Student: A glutamate sits in a loop beside a hydrophobic helical patch on our target, a response regulator transcription factor from Mucilaginibacter.

The target sequence is: MGKHIVLIEDEADILDSTTLLLEHAGFRVSGFKAFTTLEEIVALQPDCFLLDENLPGISGHIMCILFKSKPPTKDIPVVLISANPAIKQMAAIGEADAYVGKPFEIRELIDVLTRVMV

The starting antibody Fv is: VH: QVQLQQSGPRLVRPSQTLSLTCAISGDSSSTDYYFWSWIRQSPSRGLEWLGRTILQLPGADDYAVSVKSRITVNPDTSRNQFTLQLNSVTPEDTALYYCARILQEDEELIPYFAYWGQGTLVTVSS VL: QSALTQPASVSGSPGQSITISCTGTSSDIGRYDFVSWYQQHPDKAPKVLLYEVSKRPSGVSSRFSGSKSGNTASLTISGLQAEDQADYHCSSKASRGQQVFGGGTKLTVL

A model of the two together, with the target as the first chain:
């Protein structure tokens, strides 16, 4: 059974292409253009969160703080993606498990996701 | 410009709950998420970070390990304020209490306390 | 006991340079580049001098500089002036969502 990724990315083209590439690699992906409720996200039983840093209404590293603060999600790995050169600092503030800079090779993203879900 | 105004009692009996409020004014209505913190200062301990909340995101709280079992920081978005509750106080909780906010600039969180309340000296005594 | 160790006091004469140390652990200063320094005059709230080890906010004199090596951060004040007489506090992000402070250093200008 493939690992389940919850991907949150507001750019439709990036959301769609990343979803297809991760599904081809054997992951199950639930994609969202924005944060929903914590209850809905917990019901999906994710194995990993993949969050864009630049999201409507909330930044990815702040959402990571929320997930790490709540018992149902605190132990689920979080990977941030961003074109912002400060992504290393943002990931450190949010205590994300890893980060990937944009643009990225899909192989780089897969390697990071596989590593954090071990 | 952002201003932090503190209120609450200045004398608390041992074993009771210390409760302080920090009201925020001058902040523009924004979707930005700021870290709002409580920090206390005593001669024996210096400055001590107690915890934080994110006003528009209740439940994203963190607390200092030393007080984690006794502390709650509650946001109140309807009144643009947040509170500190510290349970079961002892004389060692006597301190000058500050609320504070970290700076966010150009979509970057810059983790230093740029804005401070005026301070509230709380004495825990019989 | 404060989480970060600073000397209790330091002194210098006008025009001299002084350095204040702040020693932590591999879970705070040694792990993150989020060290801040605050100046506090009597009866006033602390005011930030440096953040992210060595960066100065707008309006802070270039006489204040910072560095770190391993688990120790340093604040250097060059060209010491009478108004620099104050308490100085270091702070760092720590692991597991924590923030820690030093015990403070009283600077006396002779």
């Amino acid at each position: 059974m493939g690992k389940h990724i919850v991907l949150i990315e507001d750019e439709a083209d990036i959301l769609d292409s990343t979803t297809l590439l991760l599904e081809h690699a054997g992951f199950r992906v639930s994609g969202f253009k924005a944060f929903t409720t914590l209850e809905e996200i917990v019901a999906l039983q994710p194995d990993c969160f993949l969050l864009d840093e630049n999201l409507p209404g909330i930044s990815g590293h702040i959402m990571c703080i929320l997930f790490k603060s709540k018992p149902p999600t605190k132990d689920i790995p979080v990977v941030l993606i961003s074109a912002n050169p400060a992504i290393k600092q943002m990931a450190a503030i949010g205590e994300a498990d890893a980060y990937v800079g944009k643009p990225f090779e899909i192989r780089e993203l897969i390697d990071v996701l596989t590593r954090v879900m071990v | 410009q952002v201003q932090l105004q503190q209120s609450g009692p200045r004398l608390v009996r041992p074993s009771q709950t210390l409760s302080l409020t920090c009201a925020i004014s001058g902040d523009s209505s924004s979707t930005d998420y700021y870290f709002w913190s409580w920090i206390r200062q005593s001669p024996s301990r210096g400055l001590e970070w107690l915890g934080r909340t994110i006003l528009q995101l209740p439940g994203a709280d963190d607390y200092a390990v030393s007080v984690k079992s006794r502390i709650t920081v509650n946001p109140d978005t309807s009144r643009n304020q947040f509170t500190l509750q510290l349970n079961s106080v002892t004389p060692e909780d006597t301190a000058l209490y500050y609320c504070a906010r970290i700076l966010q600039e150009d979509e970057e969180l810059i983790p230093y306390f740029a804005y401070w309340g005026q301070g509230t000296l709380v004495t825990v005594s019989s | 006991q404060s989480a970060l160790t600073q000397p209790a006091s330091v002194s210098g004469s006008p025009g001299q340079s002084i350095t204040i140390s702040c020693t932590g652990t591999s879970s705070d200063i040694g792990r993150y580049d989020f060290v801040s320094w605050y100046q506090q005059h009597p009866d006033k709230a602390p005011k930030v001098l440096l953040y992210e080890v060595s960066k100065r906010p707008s309006g802070v004199s270039s006489r204040f500089s910072g560095s770190k090596s391993g688990n120790t951060a340093s604040l250097t004040i060059s060209g010491l002036q009478a108004e620099d007489q104050a308490d100085y506090h270091c702070s760092s992000k720590a692991s597991r969502g924590q923030q820690v402070f030093g015990g403070g250093t009283k600077l006396t200008v002779l």

How do they meet?

Tutor: Every structure and binding effect here is computed, not measured. Numbering is sequential along the target and the antibody's heavy (HC) and light (LC) chains.

That glutamate, target E95, forms a salt bridge with LC K93 and backbone hydrogen bonds with LC R96 and G97. LC Y32 and F34 lie against target A92. HC Y33, F35, I54 and L57 together cover target I58, I62, I65 and L66, while HC L109 meets target H61 and I93.

Student: How does the HC Q104L mutant compare in affinity with the start, our first reference?

Tutor: It is predicted to outperform it and becomes the reference. The CDR-H3 glutamine has no steady partner, whereas leucine rests against target I62 and makes a backbone hydrogen bond to target H61. HC F35 loses target I62, but HC L109 gains target M90. A nonpolar side chain probably suits this greasy patch better than an amide.

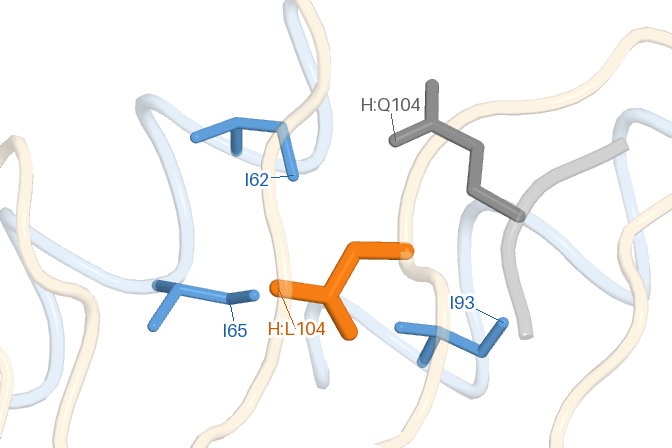
HC Q104L with the old binder laid onto the new pose, showing the old side chain in gray, the new in orange, and target I62, I65 and I93 in blue. Throughout, dashed lines are the polar contacts of just the one model drawn; only those that persist from model to model count as bonds in the text.

Student: Explain what HC P58Q with LC E52T, K93W and G97E does to binding.

Tutor: It severely impairs predicted binding, and no reliable pose emerges. In the reference, HC P58 and LC E52 make little or no contact, while LC K93 and G97 hold target E95. Removing a positive charge and adding a negative one near that glutamate may be responsible, though the edits are not separated.

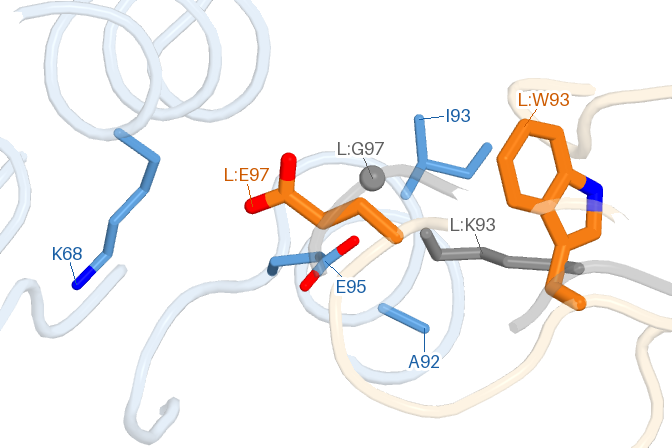
LC K93W and G97E laid onto the reference pose, with target K68, A92, I93 and E95.

Student: Do HC R52F, G59Q and E105S with LC F34M make the binder stickier?

Tutor: No, far less sticky in the prediction, with no trustworthy pose. In the reference, HC E105 hydrogen-bonds to target S59, and LC F34 covers target Q89, A92 and I93; the other two positions only graze the surface. No single edit can be blamed.

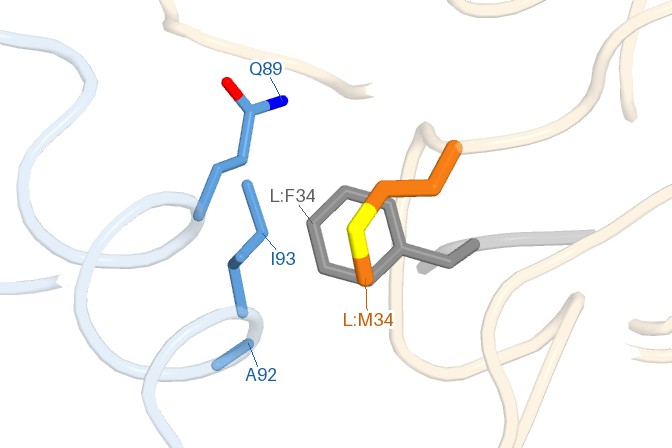
LC F34M with target Q89, A92 and I93.

Student: Could HC Y33N boost affinity?

Tutor: No, it is expected to reduce binding. The CDR-H1 tyrosine lies across target I58 and I62, while asparagine keeps no stable contact. HC L104 also loses target I62. New contacts from HC L57 and G59 apparently cannot replace a broad ring over those isoleucines.

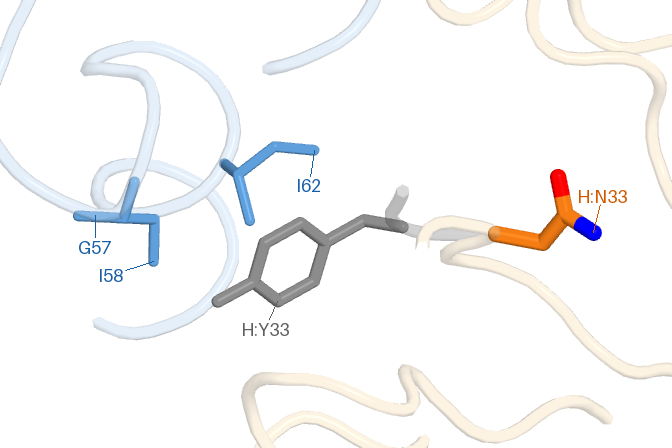
HC Y33N with target G57, I58 and I62.

Student: How does HC E105Q compare with the reference?

Tutor: Its predicted affinity matches closely, and the reference stays. Glutamine keeps this CDR-H3 position's hydrogen bond to target S59, though packing against target I62 goes, as does LC F34's contact with target A92. The negative charge seems dispensable.

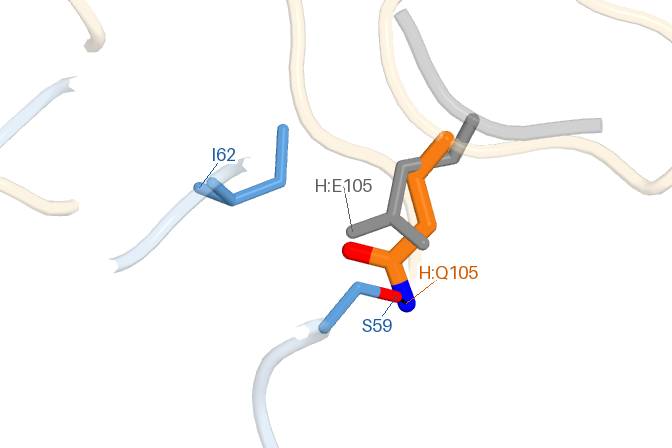
HC E105Q with target S59 and I62.

Student: Explain what LC K93M does to binding.

Tutor: It greatly impairs modelled binding. The CDR-L3 lysine lies against target I93 and pairs with target E95; with methionine, no dependable pose is found. Methionine is similarly long and flexible but uncharged, which suggests that the salt bridge is what matters.

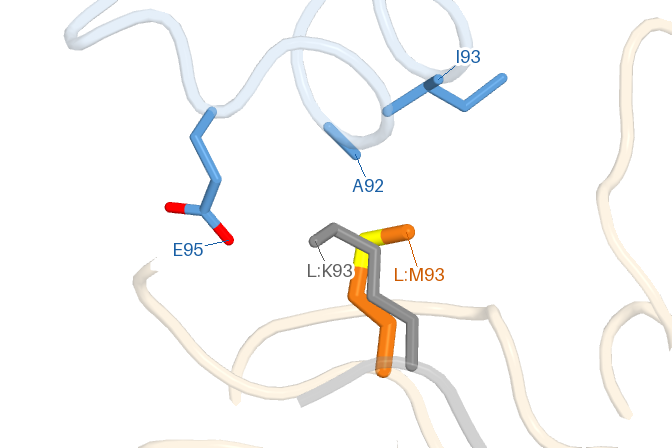
LC K93M with target A92, I93 and E95.

Student: Does HC E105I make the binder stickier?

Tutor: No, it is predicted to be less sticky. Isoleucine only brushes target S59, losing both the hydrogen bond and the contact with target I62. Since glutamine also gives up that packing without penalty, the hydrogen bond is the likelier cause.

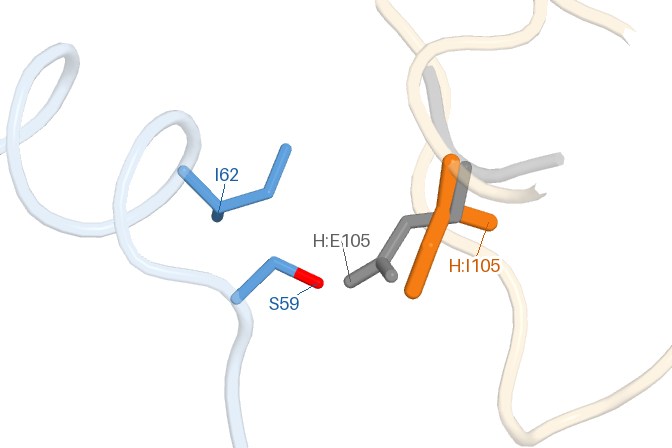
HC E105I with target S59 and I62.

Student: Could HC I54L strengthen binding?

Tutor: No, computed binding falls. In the reference this CDR-H2 isoleucine just grazes target I65, and leucine grazes target I62 instead. Hydrogen bonds even appear from HC G59 to target K70 and from LC E52 to target Q89, so the contacts do not explain the decline.

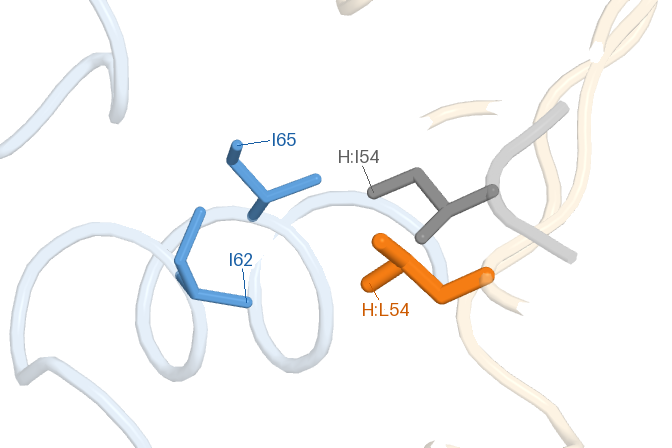
HC I54L with target I62 and I65.

Student: How does HC E107T measure up to the reference?

Tutor: It is about level in predicted affinity and is not carried forward. The CDR-H3 glutamate skims target A86, and threonine skims target N84, A86 and M90. Neither engages firmly, which may be why the swap matters little.

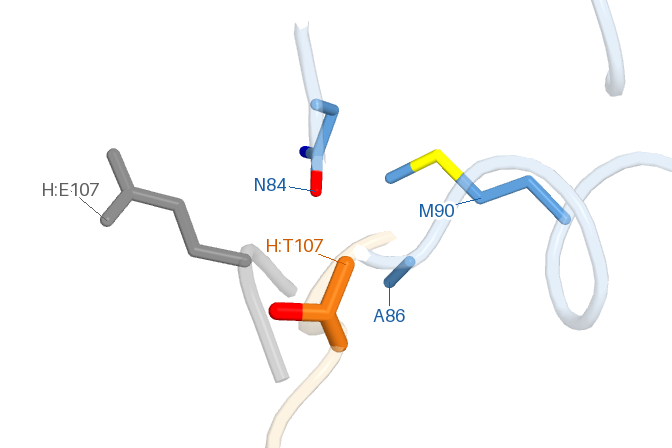
HC E107T with target N84, A86 and M90.

Student: What does LC A94V do to binding?

Tutor: It sharply impairs predicted binding. Both residues make only glancing contact with target E95, but neighbouring LC K93 loses its packing against that glutamate. Branched valine may disturb CDR-L3, although the contact change is small for so large an effect.

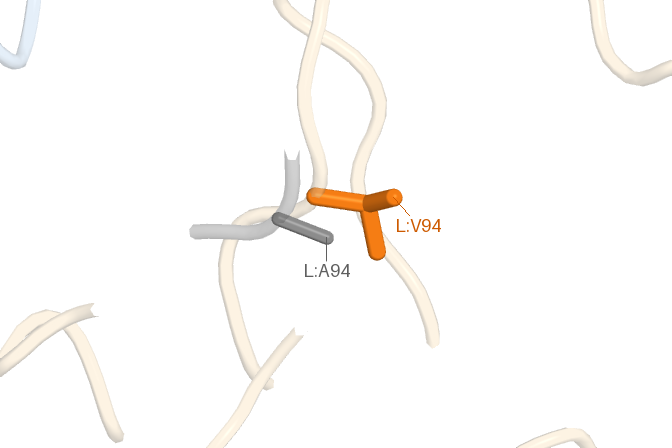
LC A94V, with no target residue close enough to be drawn.

Student: Does LC K93A make the binder stickier?

Tutor: No, it is modelled as much less sticky, without a credible pose. Alanine has neither lysine's reach toward target I93 nor its charge for target E95. Together with the methionine mutant, this points to a need for the charged tip.

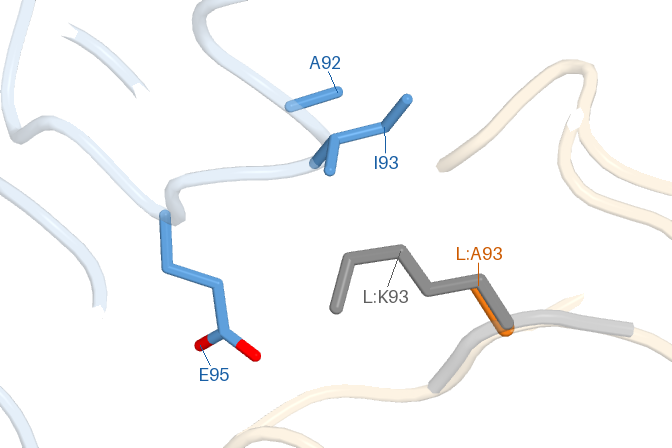
LC K93A laid onto the reference pose, with target A92, I93 and E95.

Student: Could LC F34W boost affinity?

Tutor: No, the prediction is weaker binding. Phenylalanine in CDR-L1 spans target Q89, A92 and I93, while tryptophan keeps only the last, and HC L109 loses target M90. The larger ring probably fits poorly against this helix.

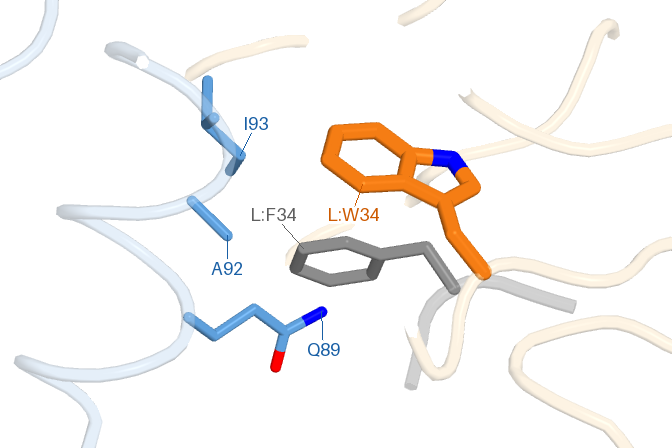
LC F34W with target Q89, A92 and I93.

Student: How does a mutant with HC T31S and L109I plus LC K93Y and S95R compare?

Tutor: It falls far short of the reference in predicted affinity, and its pose is unresolved. In the reference, HC T31 and LC S95 make little or no contact, and HC L109 meets target Q89 and M90. Losing the LC K93 salt bridge is a plausible cause given the single edits there, but the others may contribute.

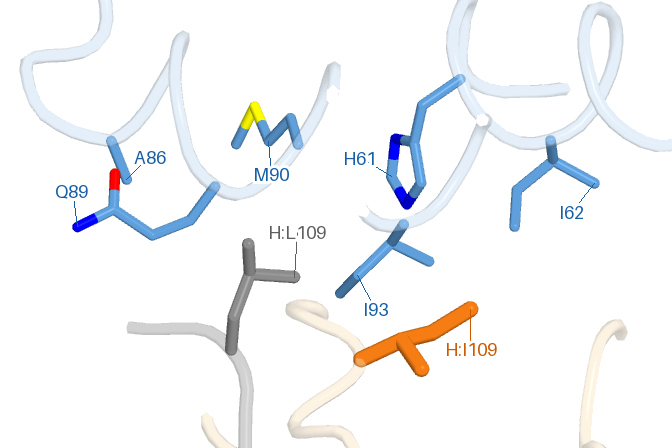
HC L109I laid onto the reference pose, with target residues including Q89, M90 and I93.

Student: Explain what HC Y33G, A60S and E107M with LC E52H do to binding.

Tutor: They heavily impair computed binding, leaving no reliable pose. The HC Y33 ring over target I58 and I62 is removed, and HC A60, which rests on target L66, turns polar. The other two positions touch only lightly in the reference. Losing the ring probably hurts, as with HC Y33N, but its share is unknown.

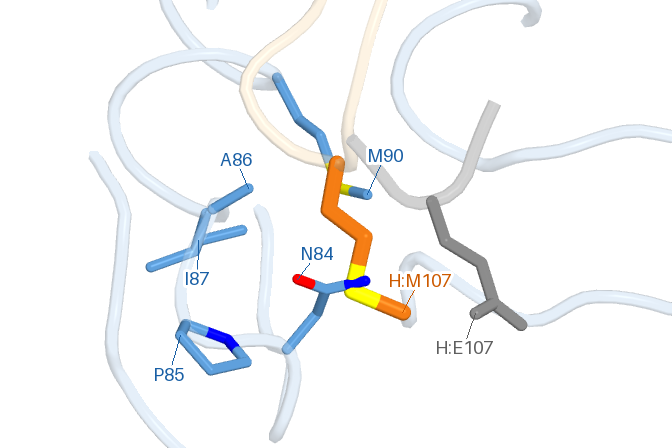
HC E107M laid onto the reference pose, with target residues including N84, A86 and M90.

Student: Does HC L109P make the binder stickier?

Tutor: Yes, it is predicted to be stickier, and it joins HC Q104L in the new reference. Leucine leans on target Q89 and M90, whereas proline settles against target I93. Proline restricts the backbone and may steady CDR-H3 in a useful shape; the contacts alone do not establish why it helps.

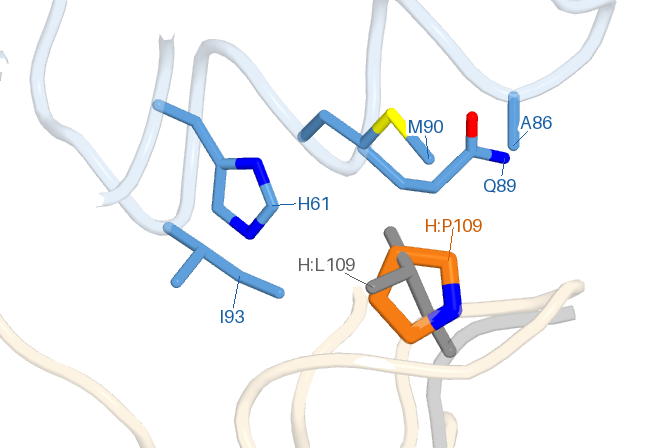
HC L109P with target H61, A86, Q89, M90 and I93.

Student: Could LC Y32R boost binding?

Tutor: No, it is expected to reduce binding greatly. Tyrosine in CDR-L1 covers target A92, and arginine trades that for a salt bridge to target E95. With LC K93 already serving that glutamate, another charge may add too little to repay the lost aromatic packing.

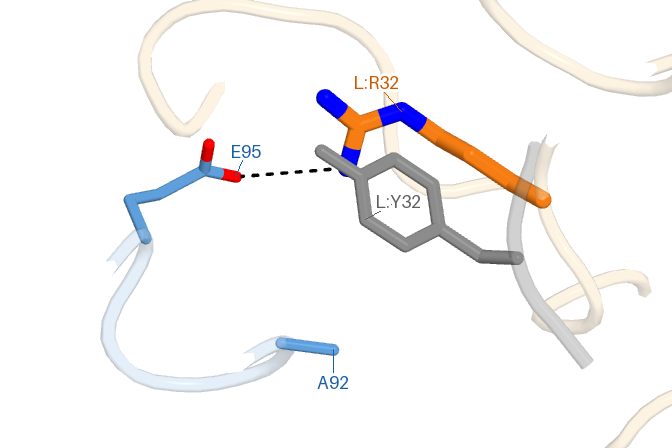
LC Y32R with target A92 and E95.

Student: How does a mutant with HC E105Q and P111F plus LC F34I and R96G compare with the reference?

Tutor: It outperforms it in predicted affinity and becomes the reference. HC F111 reaches target I93, where proline has no steady contact. LC I34 retains the packing against target Q89, A92 and I93. LC G96 keeps the backbone hydrogen bond to target E95 while removing a positive charge near target K74. HC Q105, however, lets go of target S59 and I62.

Elsewhere, HC E107 gains a backbone hydrogen bond to target N84, HC P109 meets target A86, and LC E52 meets target Q89. Added packing and reduced repulsion may both help, but no edit can take the credit alone.

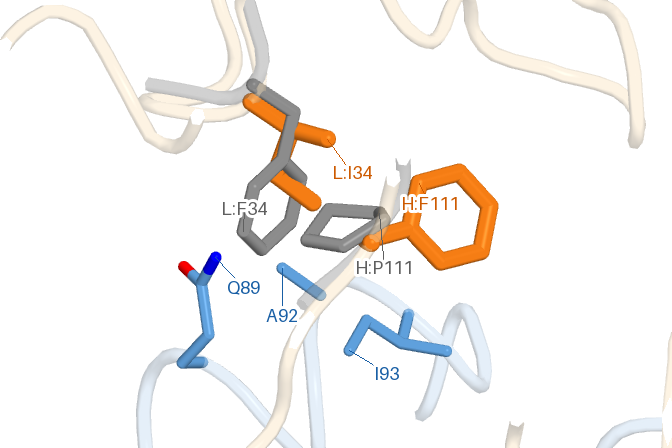
LC F34I and HC P111F with target Q89, A92 and I93.

Student: Which design is best overall?

Tutor: That one, which is predicted to bind far better than the start. It carries HC Q104L, E105Q, L109P and P111F with LC F34I and R96G, and its interface is modelled with confidence.

Its sequence is: VH: QVQLQQSGPRLVRPSQTLSLTCAISGDSSSTDYYFWSWIRQSPSRGLEWLGRTILQLPGADDYAVSVKSRITVNPDTSRNQFTLQLNSVTPEDTALYYCARILLQDEEPIFYFAYWGQGTLVTVSS VL: QSALTQPASVSGSPGQSITISCTGTSSDIGRYDIVSWYQQHPDKAPKVLLYEVSKRPSGVSSRFSGSKSGNTASLTISGLQAEDQADYHCSSKASGGQQVFGGGTKLTVL

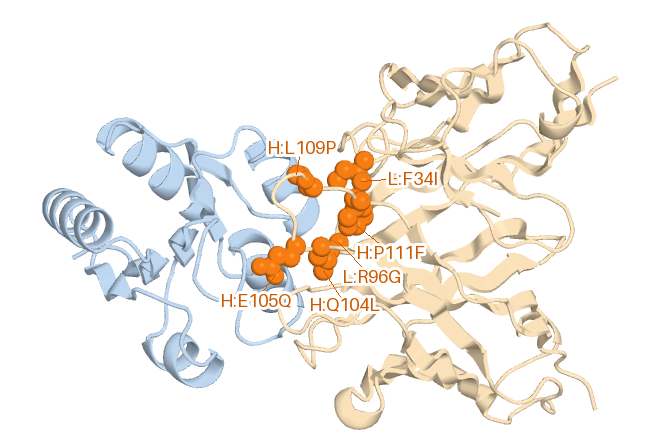
The whole final complex, with the target in pale blue, the binder in pale orange and side chains that differ from the start as orange spheres.

Student: What does this target want from a binder?

Tutor: Around target E95, the predictions favor lysine at LC 93, a small alanine at LC 94, and backbone hydrogen bonds from LC 96 and 97, where glycines suffice.

Over target I58, I62, I65 and L66, they favor nonpolar cover: aromatic HC Y33 and F35, with HC L57, A60 and L104. Along the stretch from target A86 to I93, they favor proline at HC 109, tyrosine at LC 32, and phenylalanine or isoleucine at LC 34. That isoleucine, HC F111 and LC G96 are supported only as part of a combination.

The predictions argue against removing the LC K93 charge, putting valine at LC 94 or tryptophan at LC 34, and trading the rings of HC Y33 or LC Y32 for polar or charged side chains. HC 105 tolerates glutamine better than isoleucine, and HC 54 prefers isoleucine even to its isomer leucine.